Biochemist: An arginine in a loop, with a lysine right beside it, marks this site. The target is a helix-turn-helix domain-containing protein from Hyphomicrobiales, and the binder is an antibody Fv.

Target sequence: METIKEWRTAKGYSLDEAGALIGISGVQWHRYETGARKVSALKVMQMEALTGISCRDLRPDMFASLCKKDCAA

Starting design: VH: EVQLVESGGGLVQPGGSLRLSCAASEFTLSNYVMSWVRQAPGKGLEWVSVIYNNGKTAYADSVKGRFTISRDNSKNTLYLQMNSLRAEDTGVYYCARDSNDAFDYWGQGTLVTVSS VL: DIQMTQSPSSLSASVGDRVTITCQASQDVQTTLNWYQQKPGKAPKLLIFDATKLQTGVPSRFSASGSGTDFTFTISSLQPEDIATYYCHQTHSLPLTFGQGTRLEIK

The predicted pose of the binder on its target:
């Protein structure tokens, strides 16, 4: 399972560069990497599309029970 | 400047259907997460539905199975198809653009009245 | 679902007064909490996002604080044009939810 940090470092992005891809600061991106902040309901699909990390893994509290059509309501 | 203009509201009987439109200008709608929010007369705000950049959608439980959010990128327009309308769906419907996990631009709204 | 409870439901204050409105979330929403102003017959207007950050073009008399479950919105010196209903809004989890609103009147 690739983490947010592993994805970013594999791409060669700085925290600021990764954050810019979804319109947030590098500090905020770092908080996603450490788990100090969970990805919000409005960012979760952007993060999935960008990183390939499933919404079920990003926000298991909202999506852990989905088997198919991940993050669909 | 960024503008959102809703249309398609009106008077409809229970069980009827309406399609709301939200025309966006000065930004590309498909680059943003977009929501519909409604407000019953004299009441507070209620989130209805969201469409994400990748086309995935989510709905409030009160409208799930009856309402469909969609967009037409060639027309830069967001839609809400409302079926099986009920009296409790009466209200002003706003489209809103997400920026930084908040709705930074709202349209002026379109009134939907469901009454027999 | 995360319920957002505002206090008070309504208040009257004089021009120049310091006004404080609170918002309590039923679950931790971190800082993913916004404040909107809605004047009669108008769409809501974003004032504060990410719990504390002032939206561009919003006067500095508006401010907010808090994280987790307890949030506060303040108008430092009430102006006549601040007559409105104010809403808090969480975007941490679906469904997105608003507080019930606080109606502010000038006396």
């Amino acid at each position: 399972m690739e983490t947010i940090k592993e994805w970013r470092t594999a791409k060669g992005y700085s925290l600021d560069e990764a954050g810019a891809l979804i319109g947030i600061s590098g500090v905020q991106w770092h908080r996603y990497e450490t788990g100090a902040r969970k990805v919000s309901a409005l960012k979760v699909m952007q993060m999935e599309a960008l990183t390939g990390i499933s919404c079920r893994d990003l926000r298991p509290d909202m999506f852990a029970s989905l088997c198919k059509k991940d993050c669909a309501a | 400047e960024v503008q959102l203009v809703e249309s398609g509201g009106g008077l409809v009987q229970p069980g009827g259907s309406l399609r709301l439109s939200c025309a966006a200008s000065e930004f590309t709608l498909s680059n943003y997460v977009m929501s519909w929010v409604r407000q019953a007369p004299g009441k507070g705000l209620e989130w209805v539905s969201v469409i994400y950049n990748n086309g995935k959608t989510a709905y409030a439980d009160s409208v799930k199975g009856r309402f469909t959010i969609s967009r037409d990128n060639s027309k830069n327009t967001l839609y809400l198809q409302m079926n099986s309308l009920r009296a409790e769906d009466t209200g002003v419907y706003y489209c809103a653009r997400d920026s930084n996990d908040a709705f930074d631009y709202w349209g002026q709204g379109t009134l939907v009245t469901v009454s027999s | 679902d995360i319920q957002m409870t505002q206090s008070p439901s309504s208040l009257s204050a004089s021009v120049g007064d310091r006004v404080t409105i609170t918002c309590q979330a039923s679950q931790d929403v971190q800082t993913t909490l916004n404040w909107y102003q809605q004047k009669p017959g108008k769409a809501p207007k974003l004032l504060i996002f990410d719990a504390t950050k002032l939206q561009t073009g919003v006067p500095s008399r508006f401010s907010a604080s808090g994280s987790g479950t307890d949030f506060t919105f303040t108008i430092s010196s009430l102006q006549p044009e601040d007559i409105a209903t104010y809403y808090c809004h969480q975007t941490h989890s679906l469904p997105l939810t608003f507080g019930q609103g606080t109606r502010l009147e000038i006396k």

How should I read the positions and results?

Structural biologist: Numbering runs sequentially along each chain. Binder residues carry HC or LC, for heavy or light chain, and the rest, like that arginine, Arg37, are the target's. All structures and outcomes here are computed, and none is measured. Each step is compared with the parent, the best design up to that point.

Biochemist: What does HC p.Tyr52Gln do in CDR-H2?

Structural biologist: It makes binding less likely, by the model, so the parent stays. The tyrosine hydrogen-bonds to the Ala41 backbone and rests against Leu42 and Met45. Glutamine keeps Met45 but shifts to Gln46, bonding to its backbone, and HC Asn53 also gains a bond to Gln46. Those polar gains apparently cannot replace a ring covering a hydrophobic patch.

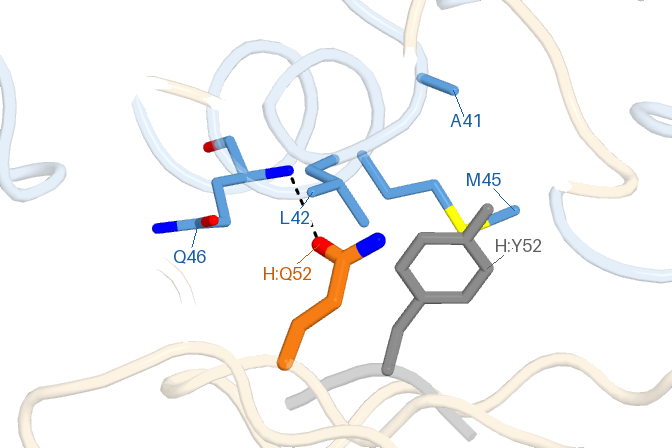
HC p.Tyr52Gln, with the old side chain in gray, the new one in orange, and target residues Ala41, Leu42, Met45 and Gln46 in blue. Only one of the repeated predictions is pictured each time, with dashes for its possible hydrogen bonds; only those that persist from model to model count as bonds in the text.

Biochemist: And HC p.Asn100Tyr, in CDR-H3?

Structural biologist: The model rates it less likely to bind, and it is dropped. Asparagine only grazes Gly23 and Lys43, and tyrosine only grazes Ser25. Such faint contacts don't explain the decline.

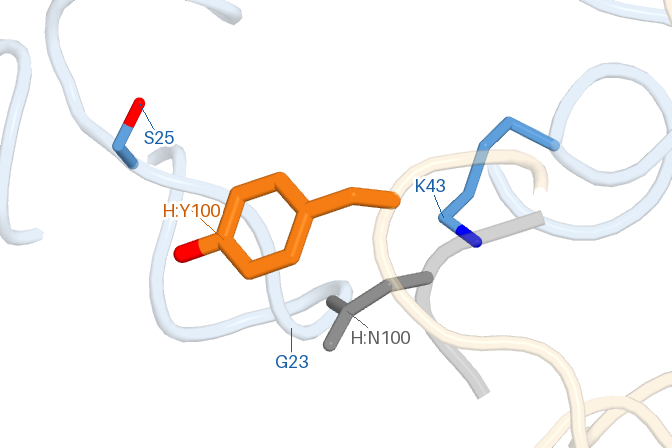
HC p.Asn100Tyr with target Gly23, Ser25 and Lys43.

Biochemist: What about LC p.Thr32Tyr, in CDR-L1?

Structural biologist: This design is more likely to bind, by the model, and becomes the parent. Threonine offers just a hydrogen bond to Arg37. Tyrosine keeps that, lies against Arg37, Lys38 and Ser40, and bonds to the backbone of Lys38 and Ser40. Nearby, LC Gln30 gains a bond to the Ala36 backbone, while LC His92 loses touch with Lys38. The gain probably comes from reaching along the loop, whose backbone has polar groups available.

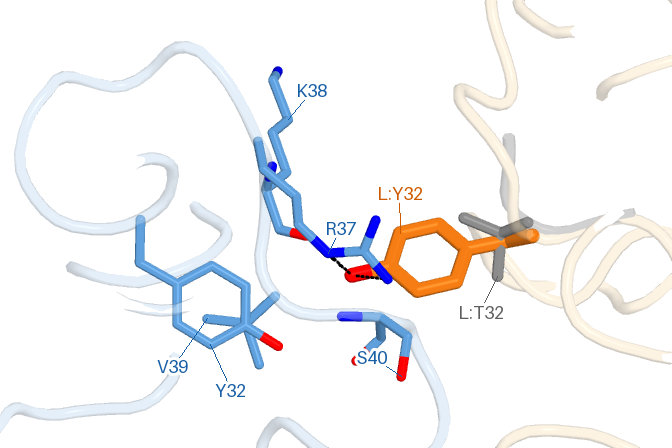
LC p.Thr32Tyr with the target's Tyr32 and its loop from Arg37 to Ser40.

Biochemist: How does LC p.His92Asp fare in CDR-L3?

Structural biologist: Binding becomes more likely in the model, so the edit is carried forward. The backbone-mediated bonds to Ala41 and Arg59 persist, and aspartate adds a salt bridge to Arg59, a plausible source of the gain. LC Tyr32 also picks up Val39, though LC Gln30 loses Ala36 and LC Leu94 loses Met62.

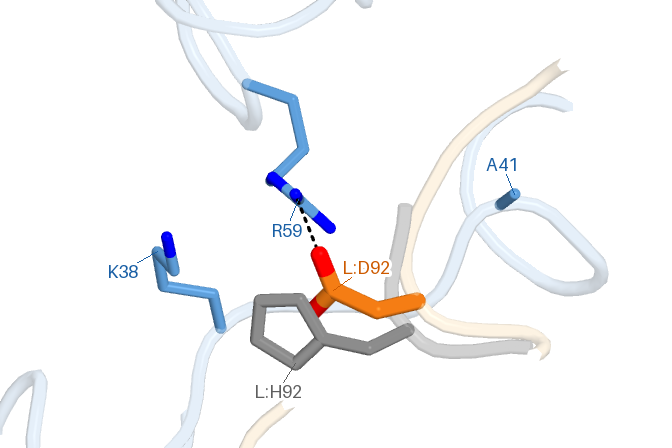
LC p.His92Asp with target Lys38, Ala41 and Arg59.

Biochemist: What comes of HC p.Asn54Ser, in CDR-H2?

Structural biologist: The predicted chance of binding is about the same, and the parent stands. Asparagine leans on Ala49, whereas serine merely brushes Met45, and LC Leu94 regains Met62. The Ala49 contact seems dispensable.

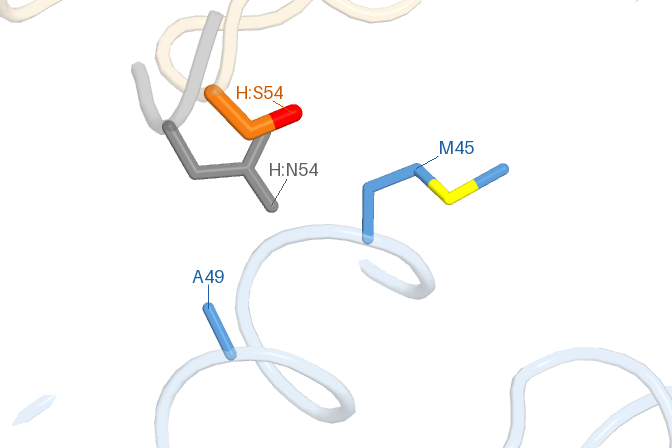
HC p.Asn54Ser with target Met45 and Ala49.

Biochemist: And LC p.Tyr32Asn?

Structural biologist: It is far less likely to bind, by the model, and is set aside. Asparagine still hydrogen-bonds to Arg37, but loses the close fit against Arg37, Val39 and Ser40 and the bonds to the loop backbone. A short polar group appears unable to span this surface.

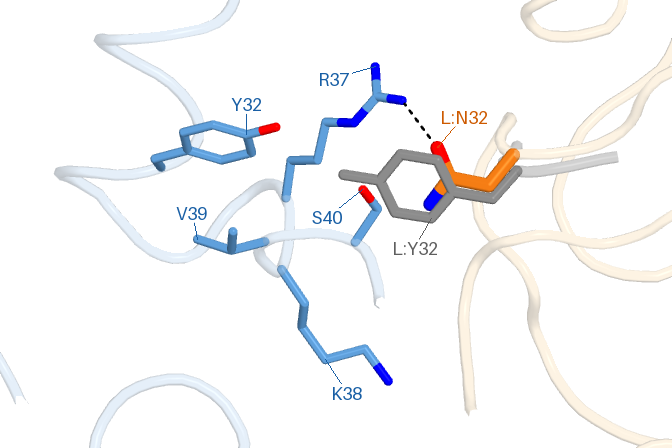
LC p.Tyr32Asn with the target's Tyr32 and residues Arg37 to Ser40.

Biochemist: Does HC p.Ser99Lys, in CDR-H3, change anything?

Structural biologist: The model finds binding about as likely as before, so serine stays. Neither side chain makes lasting contact with the target, which presumably leaves the new charge with nothing to act on.

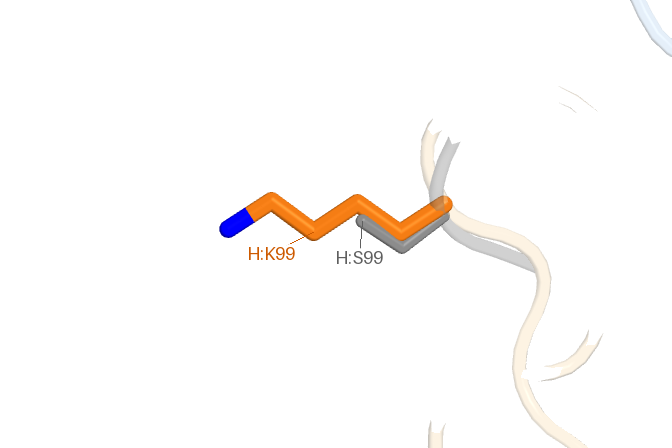
HC p.Ser99Lys, with no target residue near enough to draw.

Biochemist: What happens with LC p.Asp50Ser, in CDR-L2?

Structural biologist: The likelihood of binding hardly moves in the model, and the parent is retained. Aspartate forms a salt bridge with Arg37, while serine has no stable contact. Perhaps the bridge adds little because LC Thr31 and LC Tyr32 already engage that arginine.

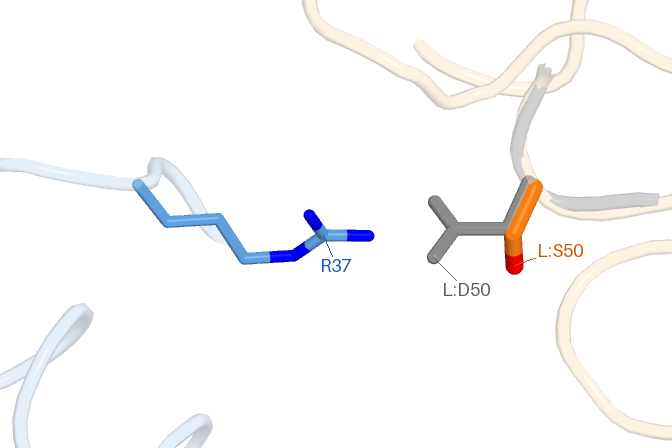
LC p.Asp50Ser with target Arg37.

Biochemist: And LC p.Tyr32Phe?

Structural biologist: By the model, it is less likely to bind, so tyrosine remains. The ring still sits against Arg37 and Ser40, but the hydrogen bonds to Arg37 and the loop backbone vanish, along with the Val39 contact. LC Leu94 does recover Met62. Since only the hydroxyl is removed, it likely anchors the ring, and the milder loss than with asparagine suggests the ring contributes too.

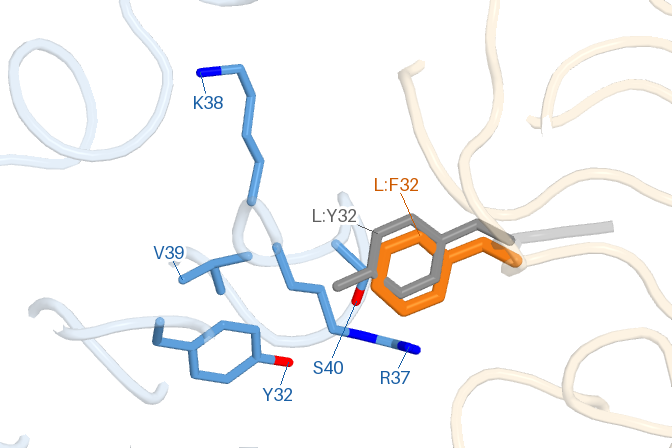
LC p.Tyr32Phe with the target's Tyr32 and residues Arg37 to Ser40.

Biochemist: What does HC p.Asp98Lys do in CDR-H3?

Structural biologist: It leaves the modelled chance of binding essentially level, and is not kept. Both side chains touch Leu42. Lysine brings a positive charge near Lys43, while HC Phe103 gains contact with Leu42 and LC Leu94 with Met62. These effects may cancel, or charge may matter little here.

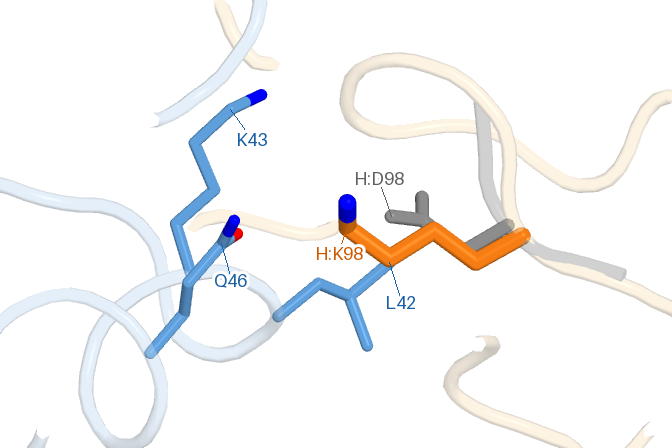
HC p.Asp98Lys with target Leu42, Lys43 and Gln46.

Biochemist: How about LC p.Gln30Phe/p.Asp92Ser/p.Leu94Ala, across CDR-L1 and CDR-L3?

Structural biologist: Together they make binding much less likely, by the model, and none is adopted. LC Phe30 lies against Arg37 and Lys38 but lacks glutamine's bond to the Lys38 backbone. LC Ser92 keeps the backbone-mediated bonds but forfeits the Arg59 salt bridge. LC Ala94 only skims Ala41 and Met62, where leucine fitted against Ala41. Any of these could hurt, and this step cannot separate them.

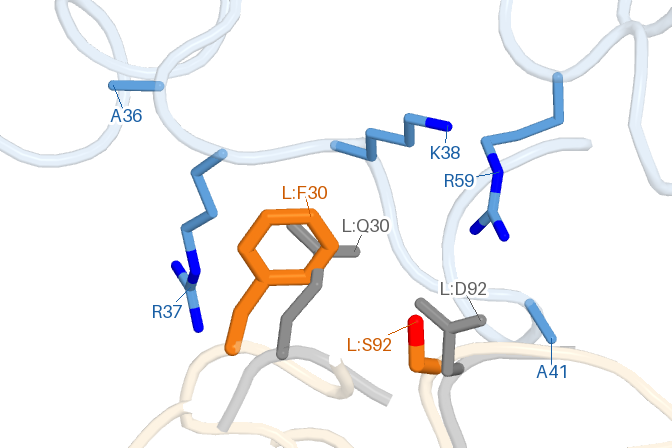
LC p.Gln30Phe/p.Asp92Ser with target Ala36, Arg37, Lys38, Ala41 and Arg59.

Biochemist: And HC p.Asp101Ser, in CDR-H3?

Structural biologist: That design comes out less likely to bind in the model, so aspartate stays. Serine preserves the hydrogen bond to Ser40 but cannot form the salt bridge with Lys43. The acid seems useful beside that lysine.

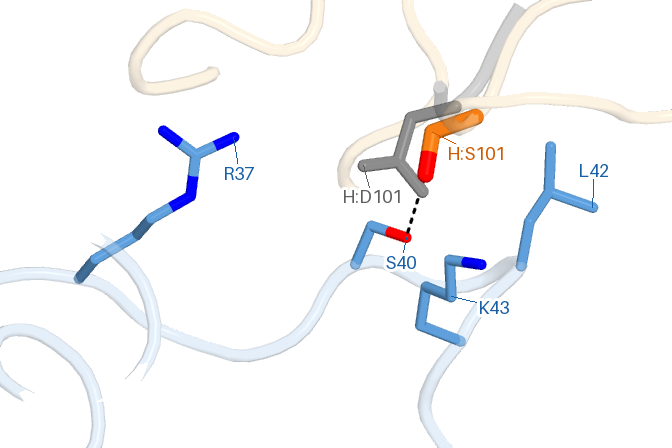
HC p.Asp101Ser with target Arg37, Ser40, Leu42 and Lys43.

Biochemist: What about LC p.Tyr32His?

Structural biologist: The predicted likelihood of binding falls sharply, and the parent holds. Histidine bonds to Arg37 and touches Ser40, but loses the snug contact with Arg37 and Val39 and the backbone bonds. Its smaller ring probably falls short. Like asparagine, it keeps the Arg37 bond yet fares worse than phenylalanine, suggesting that coverage matters more than that bond.

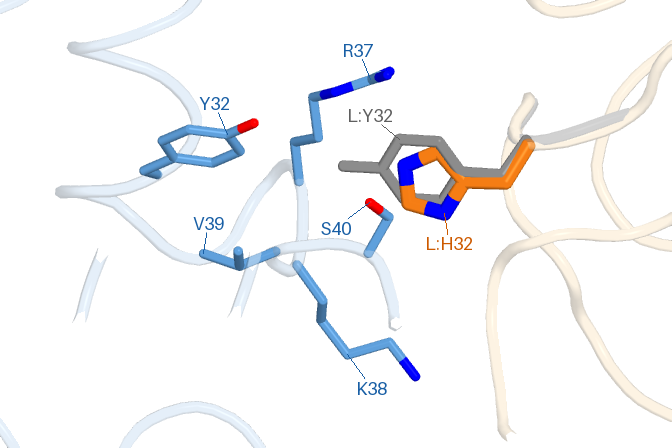
LC p.Tyr32His with the target's Tyr32 and residues Arg37 to Ser40.

Biochemist: What follows from HC p.Asn53Gln/p.Asn54Ser/p.Asp98Ala, in CDR-H2 and CDR-H3?

Structural biologist: The model makes this combination more likely to bind, and it becomes the parent. HC Asn53 scarcely reaches Gln46, whereas the longer glutamine hydrogen-bonds to it. HC Ser54 gives up Ala49, and HC Ala98 retains only a light touch on Leu42. The new bond is a tempting explanation, and the serine edit alone changed little earlier, but neither of the other edits is isolated, so the credit belongs to the set.

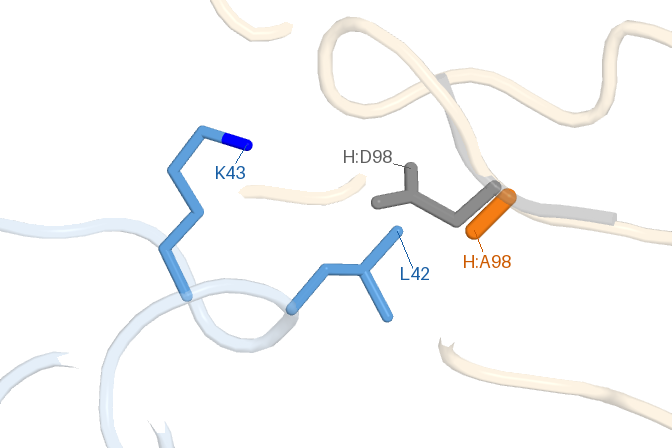
HC p.Asp98Ala with target Leu42 and Lys43.

Biochemist: And HC p.Asp101Val?

Structural biologist: Binding is less likely, by the model, and the edit is discarded. In this parent, aspartate bonds to Ser40 and rests against Lys43. Valine only brushes Ser40 and Leu42, and LC Leu96 loses its hold on Leu42. Taken with the serine result, this suggests the spot prefers a group that is both hydrogen-bonding and negative.

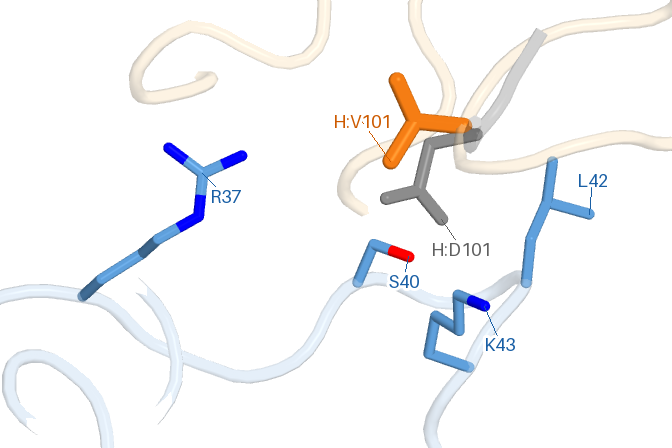
HC p.Asp101Val with target Arg37, Ser40, Leu42 and Lys43.

Biochemist: How does LC p.Asp92Glu turn out?

Structural biologist: It lowers the modelled likelihood of binding, so aspartate is retained. Glutamate keeps the backbone-mediated bonds and the Arg59 salt bridge, and even adds a bridge to Lys38. Both acids sit near the like-charged Asp61. The contacts don't account for the loss, though the longer, more flexible side chain may fit less comfortably.

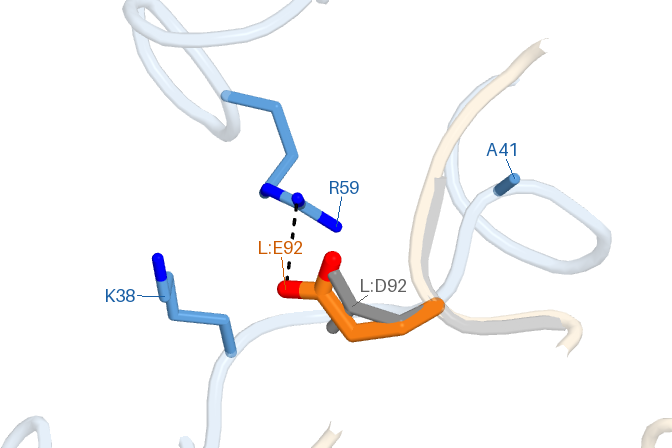
LC p.Asp92Glu with target Lys38, Ala41 and Arg59.

Biochemist: Which design comes out best overall?

Structural biologist: The one carrying LC p.Thr32Tyr/p.His92Asp and HC p.Asn53Gln/p.Asn54Ser/p.Asp98Ala. By the model it is far more likely to bind than the starting design, and its interface is predicted with confidence.

Final design: VH: EVQLVESGGGLVQPGGSLRLSCAASEFTLSNYVMSWVRQAPGKGLEWVSVIYQSGKTAYADSVKGRFTISRDNSKNTLYLQMNSLRAEDTGVYYCARASNDAFDYWGQGTLVTVSS VL: DIQMTQSPSSLSASVGDRVTITCQASQDVQTYLNWYQQKPGKAPKLLIFDATKLQTGVPSRFSASGSGTDFTFTISSLQPEDIATYYCHQTDSLPLTFGQGTRLEIK

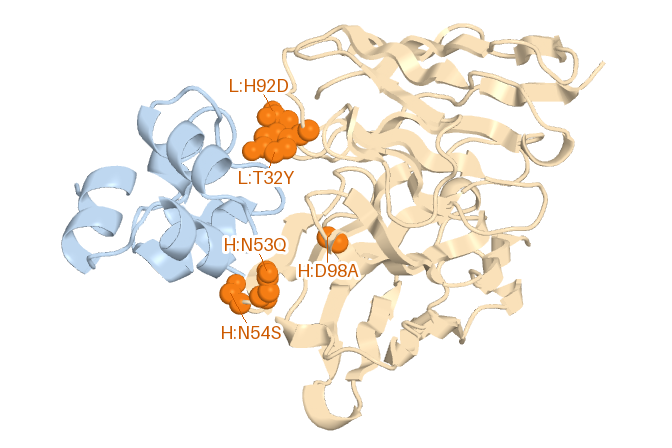
The whole final complex, with the target in pale blue, the binder in pale orange and the side chains that differ from the start as orange spheres.

Biochemist: So what does this target want from a binder?

Structural biologist: The predictions favor tyrosine at LC 32, with its ring and hydroxyl engaging the loop from Arg37 to Ser40, and tyrosine at HC 52, over Ala41, Leu42 and Met45. They favor aspartate at LC 92, facing Arg59, and at HC 101, beside Ser40 and Lys43. HC Gln53 reaching Gln46 is supported only as part of its combination, while HC 54, HC 98, HC 99 and LC 50 tolerate the substitutions tried.

They argue against smaller or hydroxyl-free residues at LC 32, glutamine at HC 52, tyrosine at HC 100, neutral replacements at HC 101, glutamate at LC 92, and the joint loss of LC Gln30, LC Asp92 and LC Leu94. Salt bridges alone are a poor guide here, and the predictions favor side chains whose length and shape also fit the surface.